# Replacements in an antibody Fv modelled against a thiamin biosynthesis sulfur carrier protein

The target is a bacterial thiamin biosynthesis sulfur carrier protein.

Target sequence: MNITVNGEAKSIATMNVHDFLHSIDIDPRRVAVELNMDILPKAEYQATVLKDGDALEIVHFVGGG

Starting Fv: VH: EVQLVQSGAEVKKPGASVKVSCKASGYTYRYHADHWVRQAPGQGLEWIGYIVTYFNILTYRRKFQGRVTMTADTSTSTVYMELSSLRSEDTAVYYCARQELSTTKVTSMSYWGQGTLVTVSS VL: DVQVTQSPSSLSASVGDRVTITCRSSQSIYDKNLNDFLSWYLHKPGKAPQLLIYEASNRASGVPDRFSGSGSGTDFTLTISSLQPEDFATYYCQQMYDEPLTFGQGTKVEIK

The two are predicted to dock like this:
């Protein structure tokens, strides 16, 4: 499937947001995510499966929490 | 560029509370963290915590947990830090500092308020 | 908690000198995607701190190129290649890898 990540196209296999972040070596504790312009709470990363045409904004911040 | 302006100096007695404001003006990037940092006389810088208003994220350093509250008023572009049960060791200059968050890199506290002196004396 | 320790605590230098300040982290603060979570600040009495370096080696906007940061993992260095009169201040490193965010104890750079 094709998604957009921070404005750039990426081709990926079917996966949830949690696994996607790990697949690109991003610690989910260090980011905040918007999916299709809606805030995605960290508790929903595992339950949210990415679909063709999805747009992710991944914003890095300090401190895993 | 953003400018941060803090409320004026405060003199408090032990056991009181203080609420310091930090008003942002100028361009505001949506993804920002607002930190609070203090410096007691003769001491170094000490991080207190941060608020990320857009994502509703709050984090307090453990030693301040239960005594500190950080809030935001988006209509006035103002963040607040309230510290309760004040002690003489809370005498310090309190700074707000803004970190503009990035999608590609680690950023840091690029914009600082002028500081607010809080004096706790009996 | 991640601790950062600066060396030296103070130094005396003349205008034009090369100044080196070190910062050591109690654990690695490197990430292969985001590099090192280390910042350097300059602080003068009565003024707000000023960001000099982020990501260990990137100069903040408006910071002169006489300031440079280097190092990775646990050992970091701030270098001022030719000290200017306005550079007499206290310098702090800060880790932003894990909460609580922590500053070094500071390095006071004084005129000789």

All structures and outcomes described here are computational predictions rather than measurements.

## L:M96->Y

The first mutant places tyrosine at L:M96 in CDR-L3, where methionine rests against target V62. (H: and L: mark the heavy and light chains, each numbered sequentially; target residues have no prefix.) Its predicted binding is on par with that of the starting design. Tyrosine also meets V62, so the ring apparently adds little, and methionine stays.

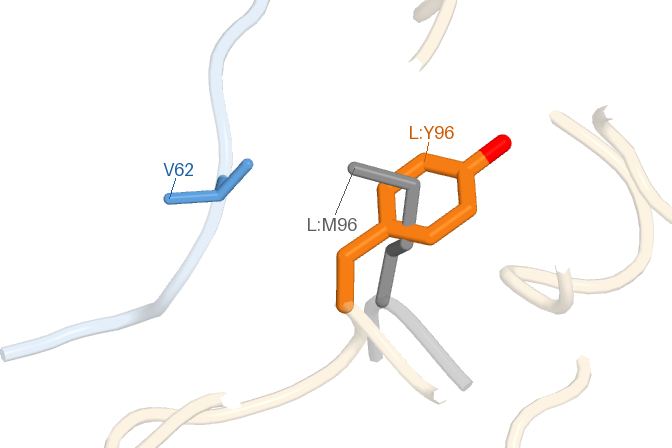
L:M96->Y beside V62, with the old side chain in gray, the new one in orange and the target in blue. These views use one predicted model apiece and draw its polar contacts as dashes; some don't hold up in repeat predictions, and the text doesn't count them.

## H:S102->T

H:S102 in CDR-H3, here replaced by threonine, forms a backbone-to-backbone hydrogen bond with target strand residue H60. The change is computed to be neutral for binding and is not kept. The bond persists, as expected of a main-chain interaction, while L:K32 stops packing against D25.

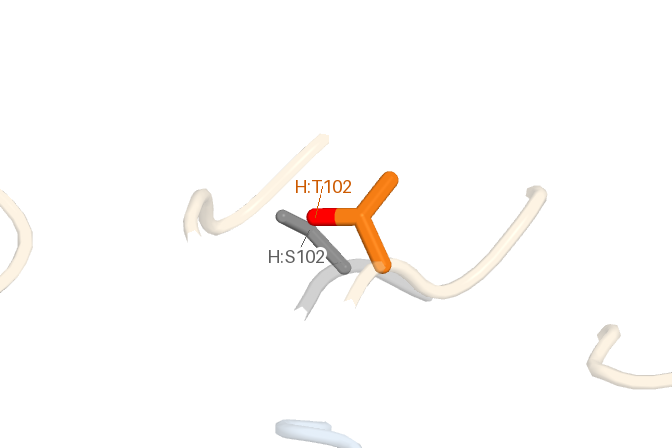
The site of H:S102->T, with no target residue near enough to draw.

## H:S102->Y

The same serine, paired with H60, now becomes a much larger tyrosine. This mutant seems, in the model, to bind about as strongly as the starting design, which is retained. The backbone bond again survives. L:F37 gains contact with target R30, while packing is lost between H:Y54 and I39 and between L:K32 and D25. Both replacements suggest that this position works mainly through its backbone.

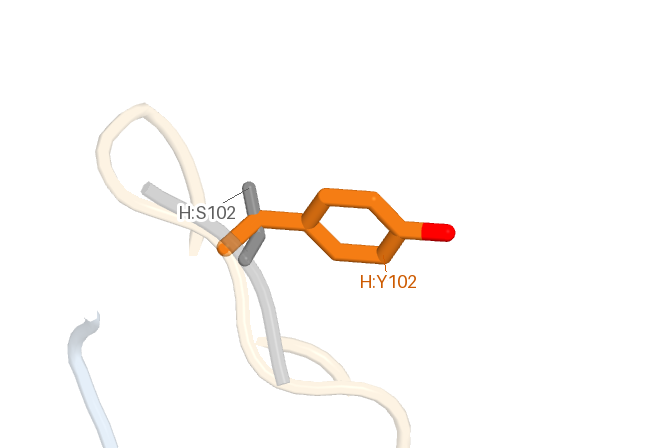
The site of H:S102->Y, with no target residue near enough to draw.

## H:T103->H

Histidine replaces H:T103 in CDR-H3, which touches N6 and hydrogen-bonds to it through its own backbone. Predicted binding matches that of the starting design, so threonine stays. Histidine packs and hydrogen-bonds with N6, bonds to the backbone of I58, and uses its main chain to bond with H60. The cost of desolvating these polar groups may offset the added bonds.

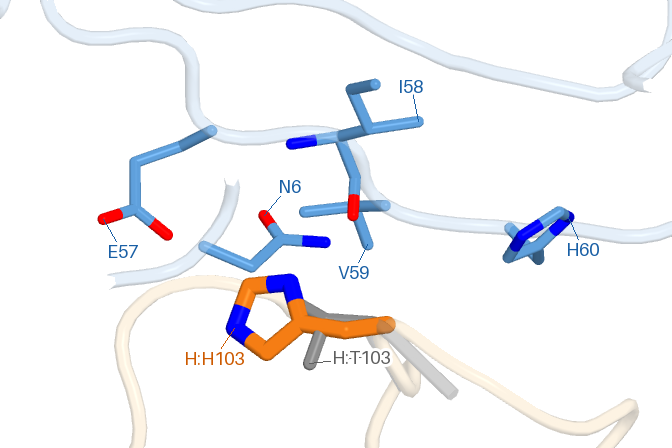
H:T103->H among target N6 and E57 to H60.

## H:T103->M

Methionine is next substituted for this threonine beside N6. The computed verdict is neutral, and the replacement is set aside. Methionine lies against N6 and V59, and its backbone bonds to H60 instead of N6, while L:L101 loses contact with V62. Gains and losses plausibly cancel.

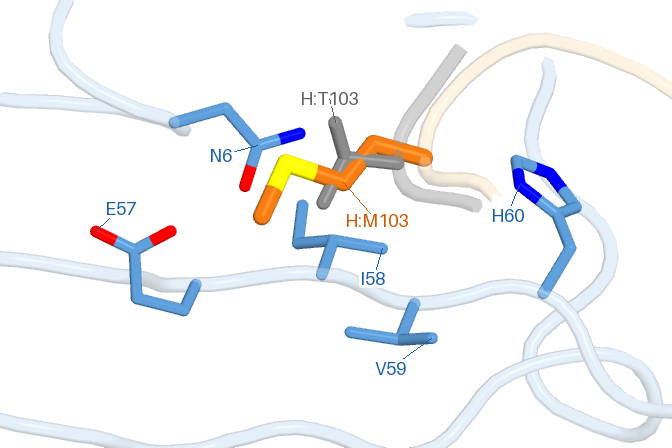
H:T103->M among target N6 and E57 to H60.

## L:D98->H

L:D98 in CDR-L3 forms a salt bridge with target loop residue R30 and is changed to histidine. The mutant is predicted to bind more strongly than the starting design and becomes the best design so far. The salt bridge is gone, however, and histidine only grazes G63. These contacts do not explain the gain.

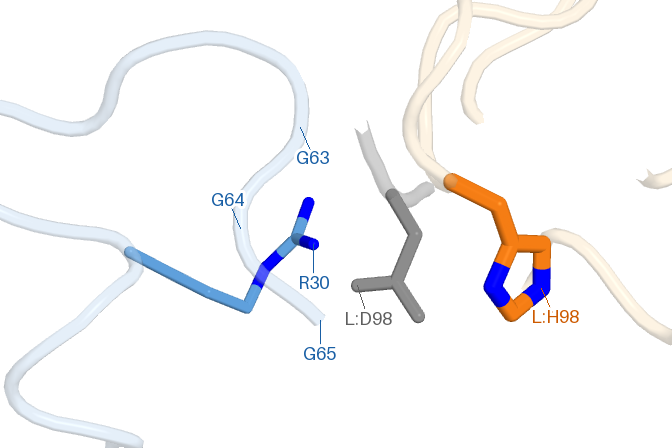
L:D98->H with target R30 and G63 to G65.

## H:Y50->F

With L:H98 in place, phenylalanine replaces H:Y50 in CDR-H2, which contacts F61 and V62 and hydrogen-bonds to the V62 backbone. Modelled binding is level with that of the best design so far, and tyrosine is retained. The ring keeps both packing partners without the bond, and H:F55 gains contact with E34. The hydroxyl therefore appears dispensable here.

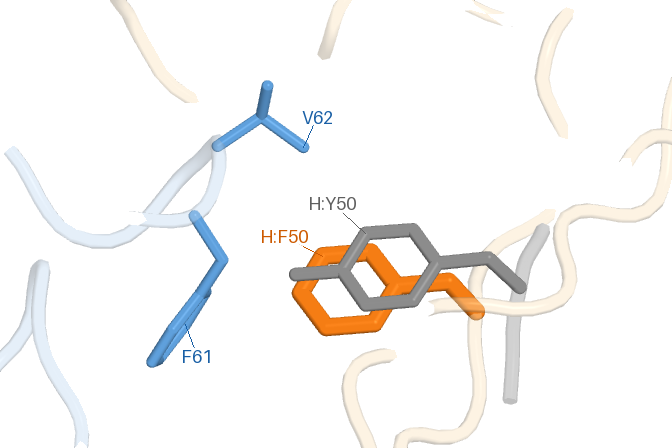
H:Y50->F beside target F61 and V62.

## H:Y31->W

H:Y31 in CDR-H1, exchanged here for tryptophan, hydrogen-bonds to E34 and lies against E34 and V59. The replacement is predicted to stabilize binding and is carried forward. Tryptophan preserves these interactions and also reaches E57. Its larger ring probably covers more of the target's strands while still offering a hydrogen-bond donor.

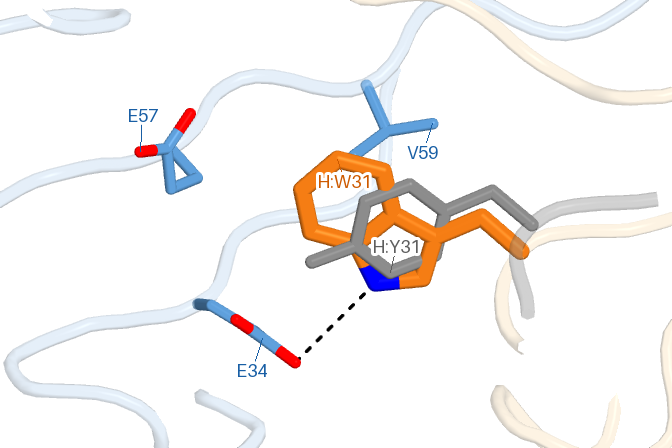
H:Y31->W with target E34, E57 and V59.

## H:Y54->K

Lysine replaces H:Y54 in CDR-H2, which hydrogen-bonds to E34 and sits against E34 and I39. In the model, the mutant appears to bind far less strongly than the best design so far, and it is discarded. Lysine makes only marginal contact with either residue. H:W31 loses its bond to E34 and H:F55 its contact with V59, although L:E99 gains a bond to the G64 backbone. A positive charge near E34 seems a poor substitute for a ring that both packs and donates a hydrogen bond.

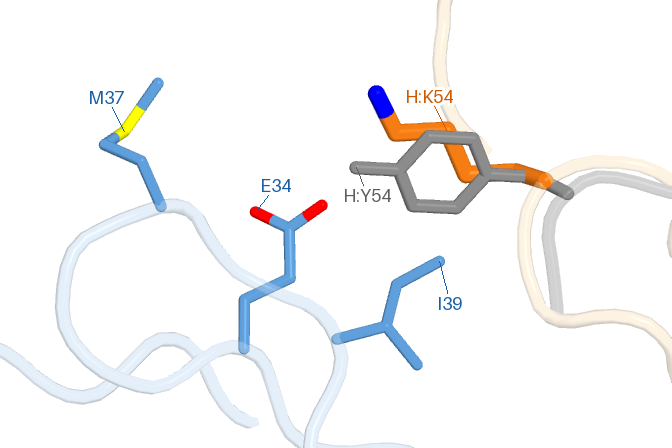
H:Y54->K with target E34, M37 and I39.

## L:L34->G

L:L34 in CDR-L1 leans against target H60, and glycine removes its side chain. Predicted binding is weaker than that of the best design so far, so leucine stays. Glycine has no stable target contact, and the hydrogen bonds from H:W31 to E34 and from the L:Y97 backbone to target R30 disappear. Lost packing and a more flexible loop may both contribute.

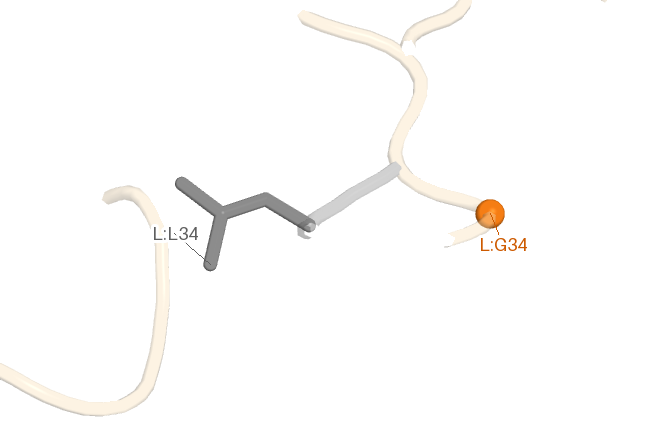
L:L34->G, with the old binder superimposed on the new pose and no target residue near enough to draw.

## H:F55->L

H:F55 in CDR-H2, changed here to leucine, covers a hydrophobic patch formed by A32, I39 and V59. The replacement is computed to be strongly destabilizing for binding and is dropped. Leucine keeps A32 and I39 but misses V59. H:W31 picks up A32 while losing its E57 contact and E34 bond. The patch seems to need the reach of an aromatic ring as well as hydrophobicity.

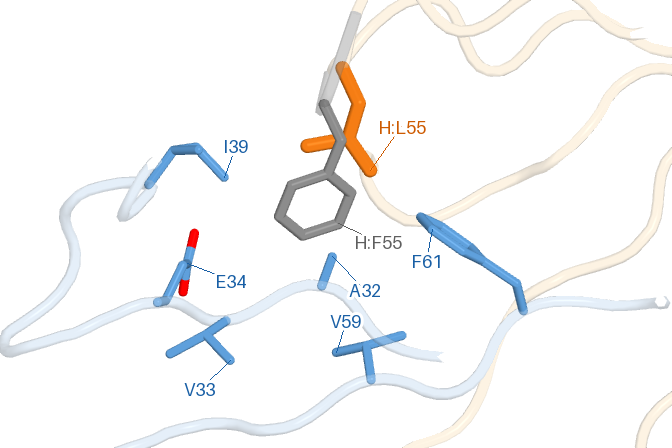
H:F55->L with nearby target residues, including A32, I39 and V59.

## H:Y54->F

Phenylalanine removes only the hydroxyl of H:Y54, the tyrosine that bonds to E34 and contacts E34 and I39. This mutant is expected to bind far less strongly than the best design so far and is not kept. Its modelled placement is too uncertain for contacts to be assigned. Together with the lysine result, this tentatively suggests that the position needs a hydroxyl held toward E34 by a ring.

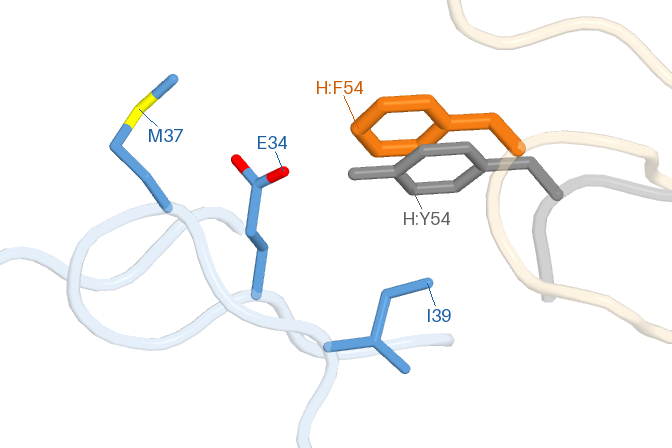
H:Y54->F with target E34, M37 and I39.

## H:T103->F

In the best design so far, H:T103 touches N6, I58 and V59. With phenylalanine in its place, predicted binding is weaker, and threonine is retained. The ring contacts N6, I26, I58 and H60 but not V59, and H:W31 loses its bond to E34. Since histidine and methionine are tolerated, albeit in an earlier background, the difficulty may lie in fitting a large, rigid, nonpolar ring.

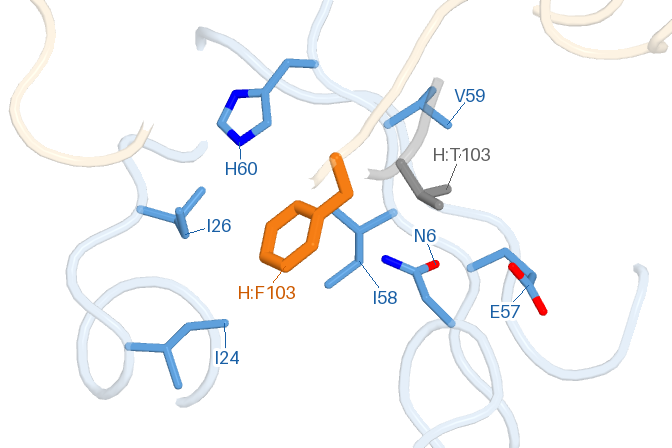
H:T103->F with nearby target residues, including N6, I26, I58 and H60.

## H:A33->Q

Glutamine replaces H:A33 in CDR-H1, which has no consistent contact with the target. The computed effect on binding is stabilizing, and the mutant becomes the best design so far. Glutamine reaches F61 and hydrogen-bonds to the V62 backbone. H:Y50 shifts from V62 to F61, while H:Q99 and L:F37 gain contact with V62. Fuller engagement of this target loop probably outweighs the loss of the H:W31 bond to E34 and the H:T103 contact with V59.

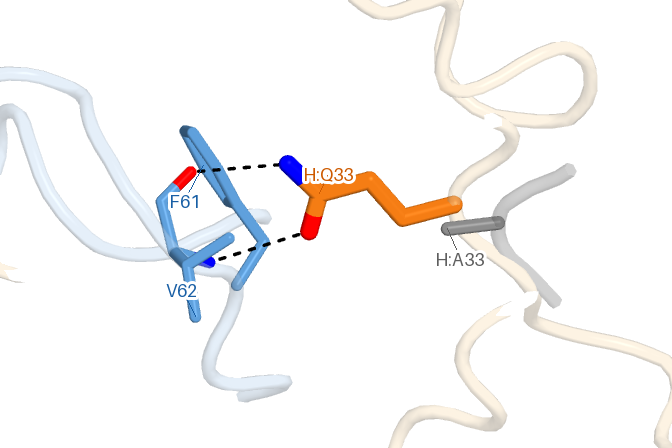
H:A33->Q beside target F61 and V62.

## H:I57->V

H:I57 in CDR-H2 rests against F61, and valine shortens it by one carbon. The model indicates that this mutant binds far less strongly than the best design so far, so isoleucine stays. Valine still touches F61, which gains H:V52 and H:F55 as partners but loses H:Q33 and H:Y50. L:M96 also gains a backbone-to-backbone bond with G63. The repacking around F61 may be unfavorable, though the contacts do not readily explain so large a loss.

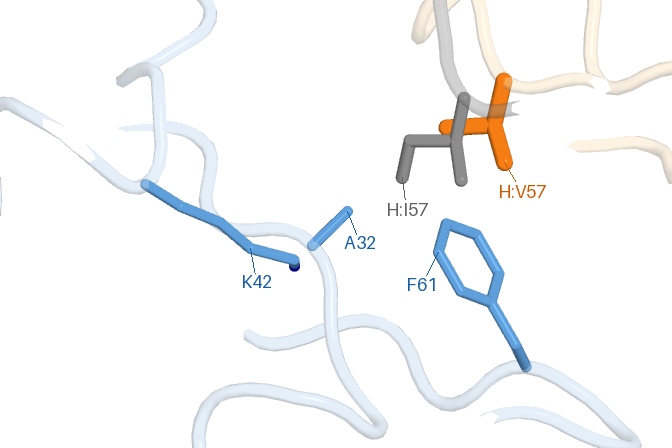
H:I57->V with target A32, K42 and F61.

## The design combining L:D98->H, H:Y31->W and H:A33->Q

The best design overall carries these three replacements. Its predicted binding ranks far above that of the starting design, and its interface is modelled with moderate confidence.

Final Fv: VH: EVQLVQSGAEVKKPGASVKVSCKASGYTYRWHQDHWVRQAPGQGLEWIGYIVTYFNILTYRRKFQGRVTMTADTSTSTVYMELSSLRSEDTAVYYCARQELSTTKVTSMSYWGQGTLVTVSS VL: DVQVTQSPSSLSASVGDRVTITCRSSQSIYDKNLNDFLSWYLHKPGKAPQLLIYEASNRASGVPDRFSGSGSGTDFTLTISSLQPEDFATYYCQQMYHEPLTFGQGTKVEIK

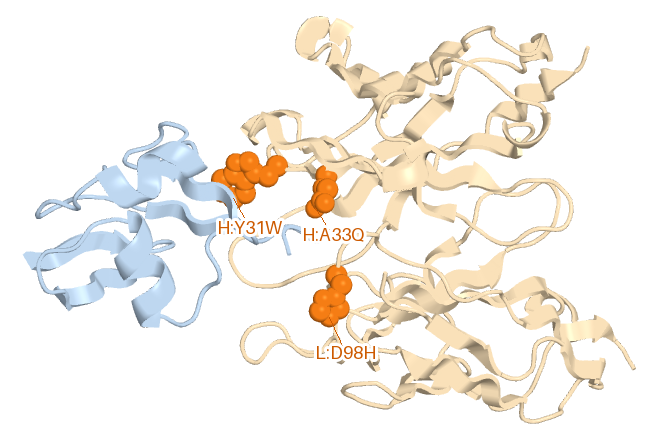
The whole final complex, with the target in pale blue, the binder in pale orange and the side chains that differ from the start as orange spheres.

Against the target's strands, the predictions favor aromatic side chains: H:W31 on V59, H:F55 across A32, E34, I39 and V59, and H:Y54 on E34 and I39. E34 also accepts a hydrogen bond from H:Y54 and forms a salt bridge with H:R30, which is not varied. At the F61 and V62 loop, they favor H:I57 for hydrophobic packing and H:Q33 for a polar group long enough to reach the backbone. H60 is held by the side chain of L:L34 and the main chain of H:S102. Histidine is preferred to aspartate at L:98, for reasons that remain unclear.

The models tolerate the replacements tried at L:M96, H:Y50 and H:S102, as well as histidine or methionine at H:T103. They disfavor phenylalanine at H:T103 and glycine at L:L34. Above all, they argue against trimming H:F55 or H:I57, or exchanging H:Y54 for lysine or phenylalanine, however conservative some of these changes look.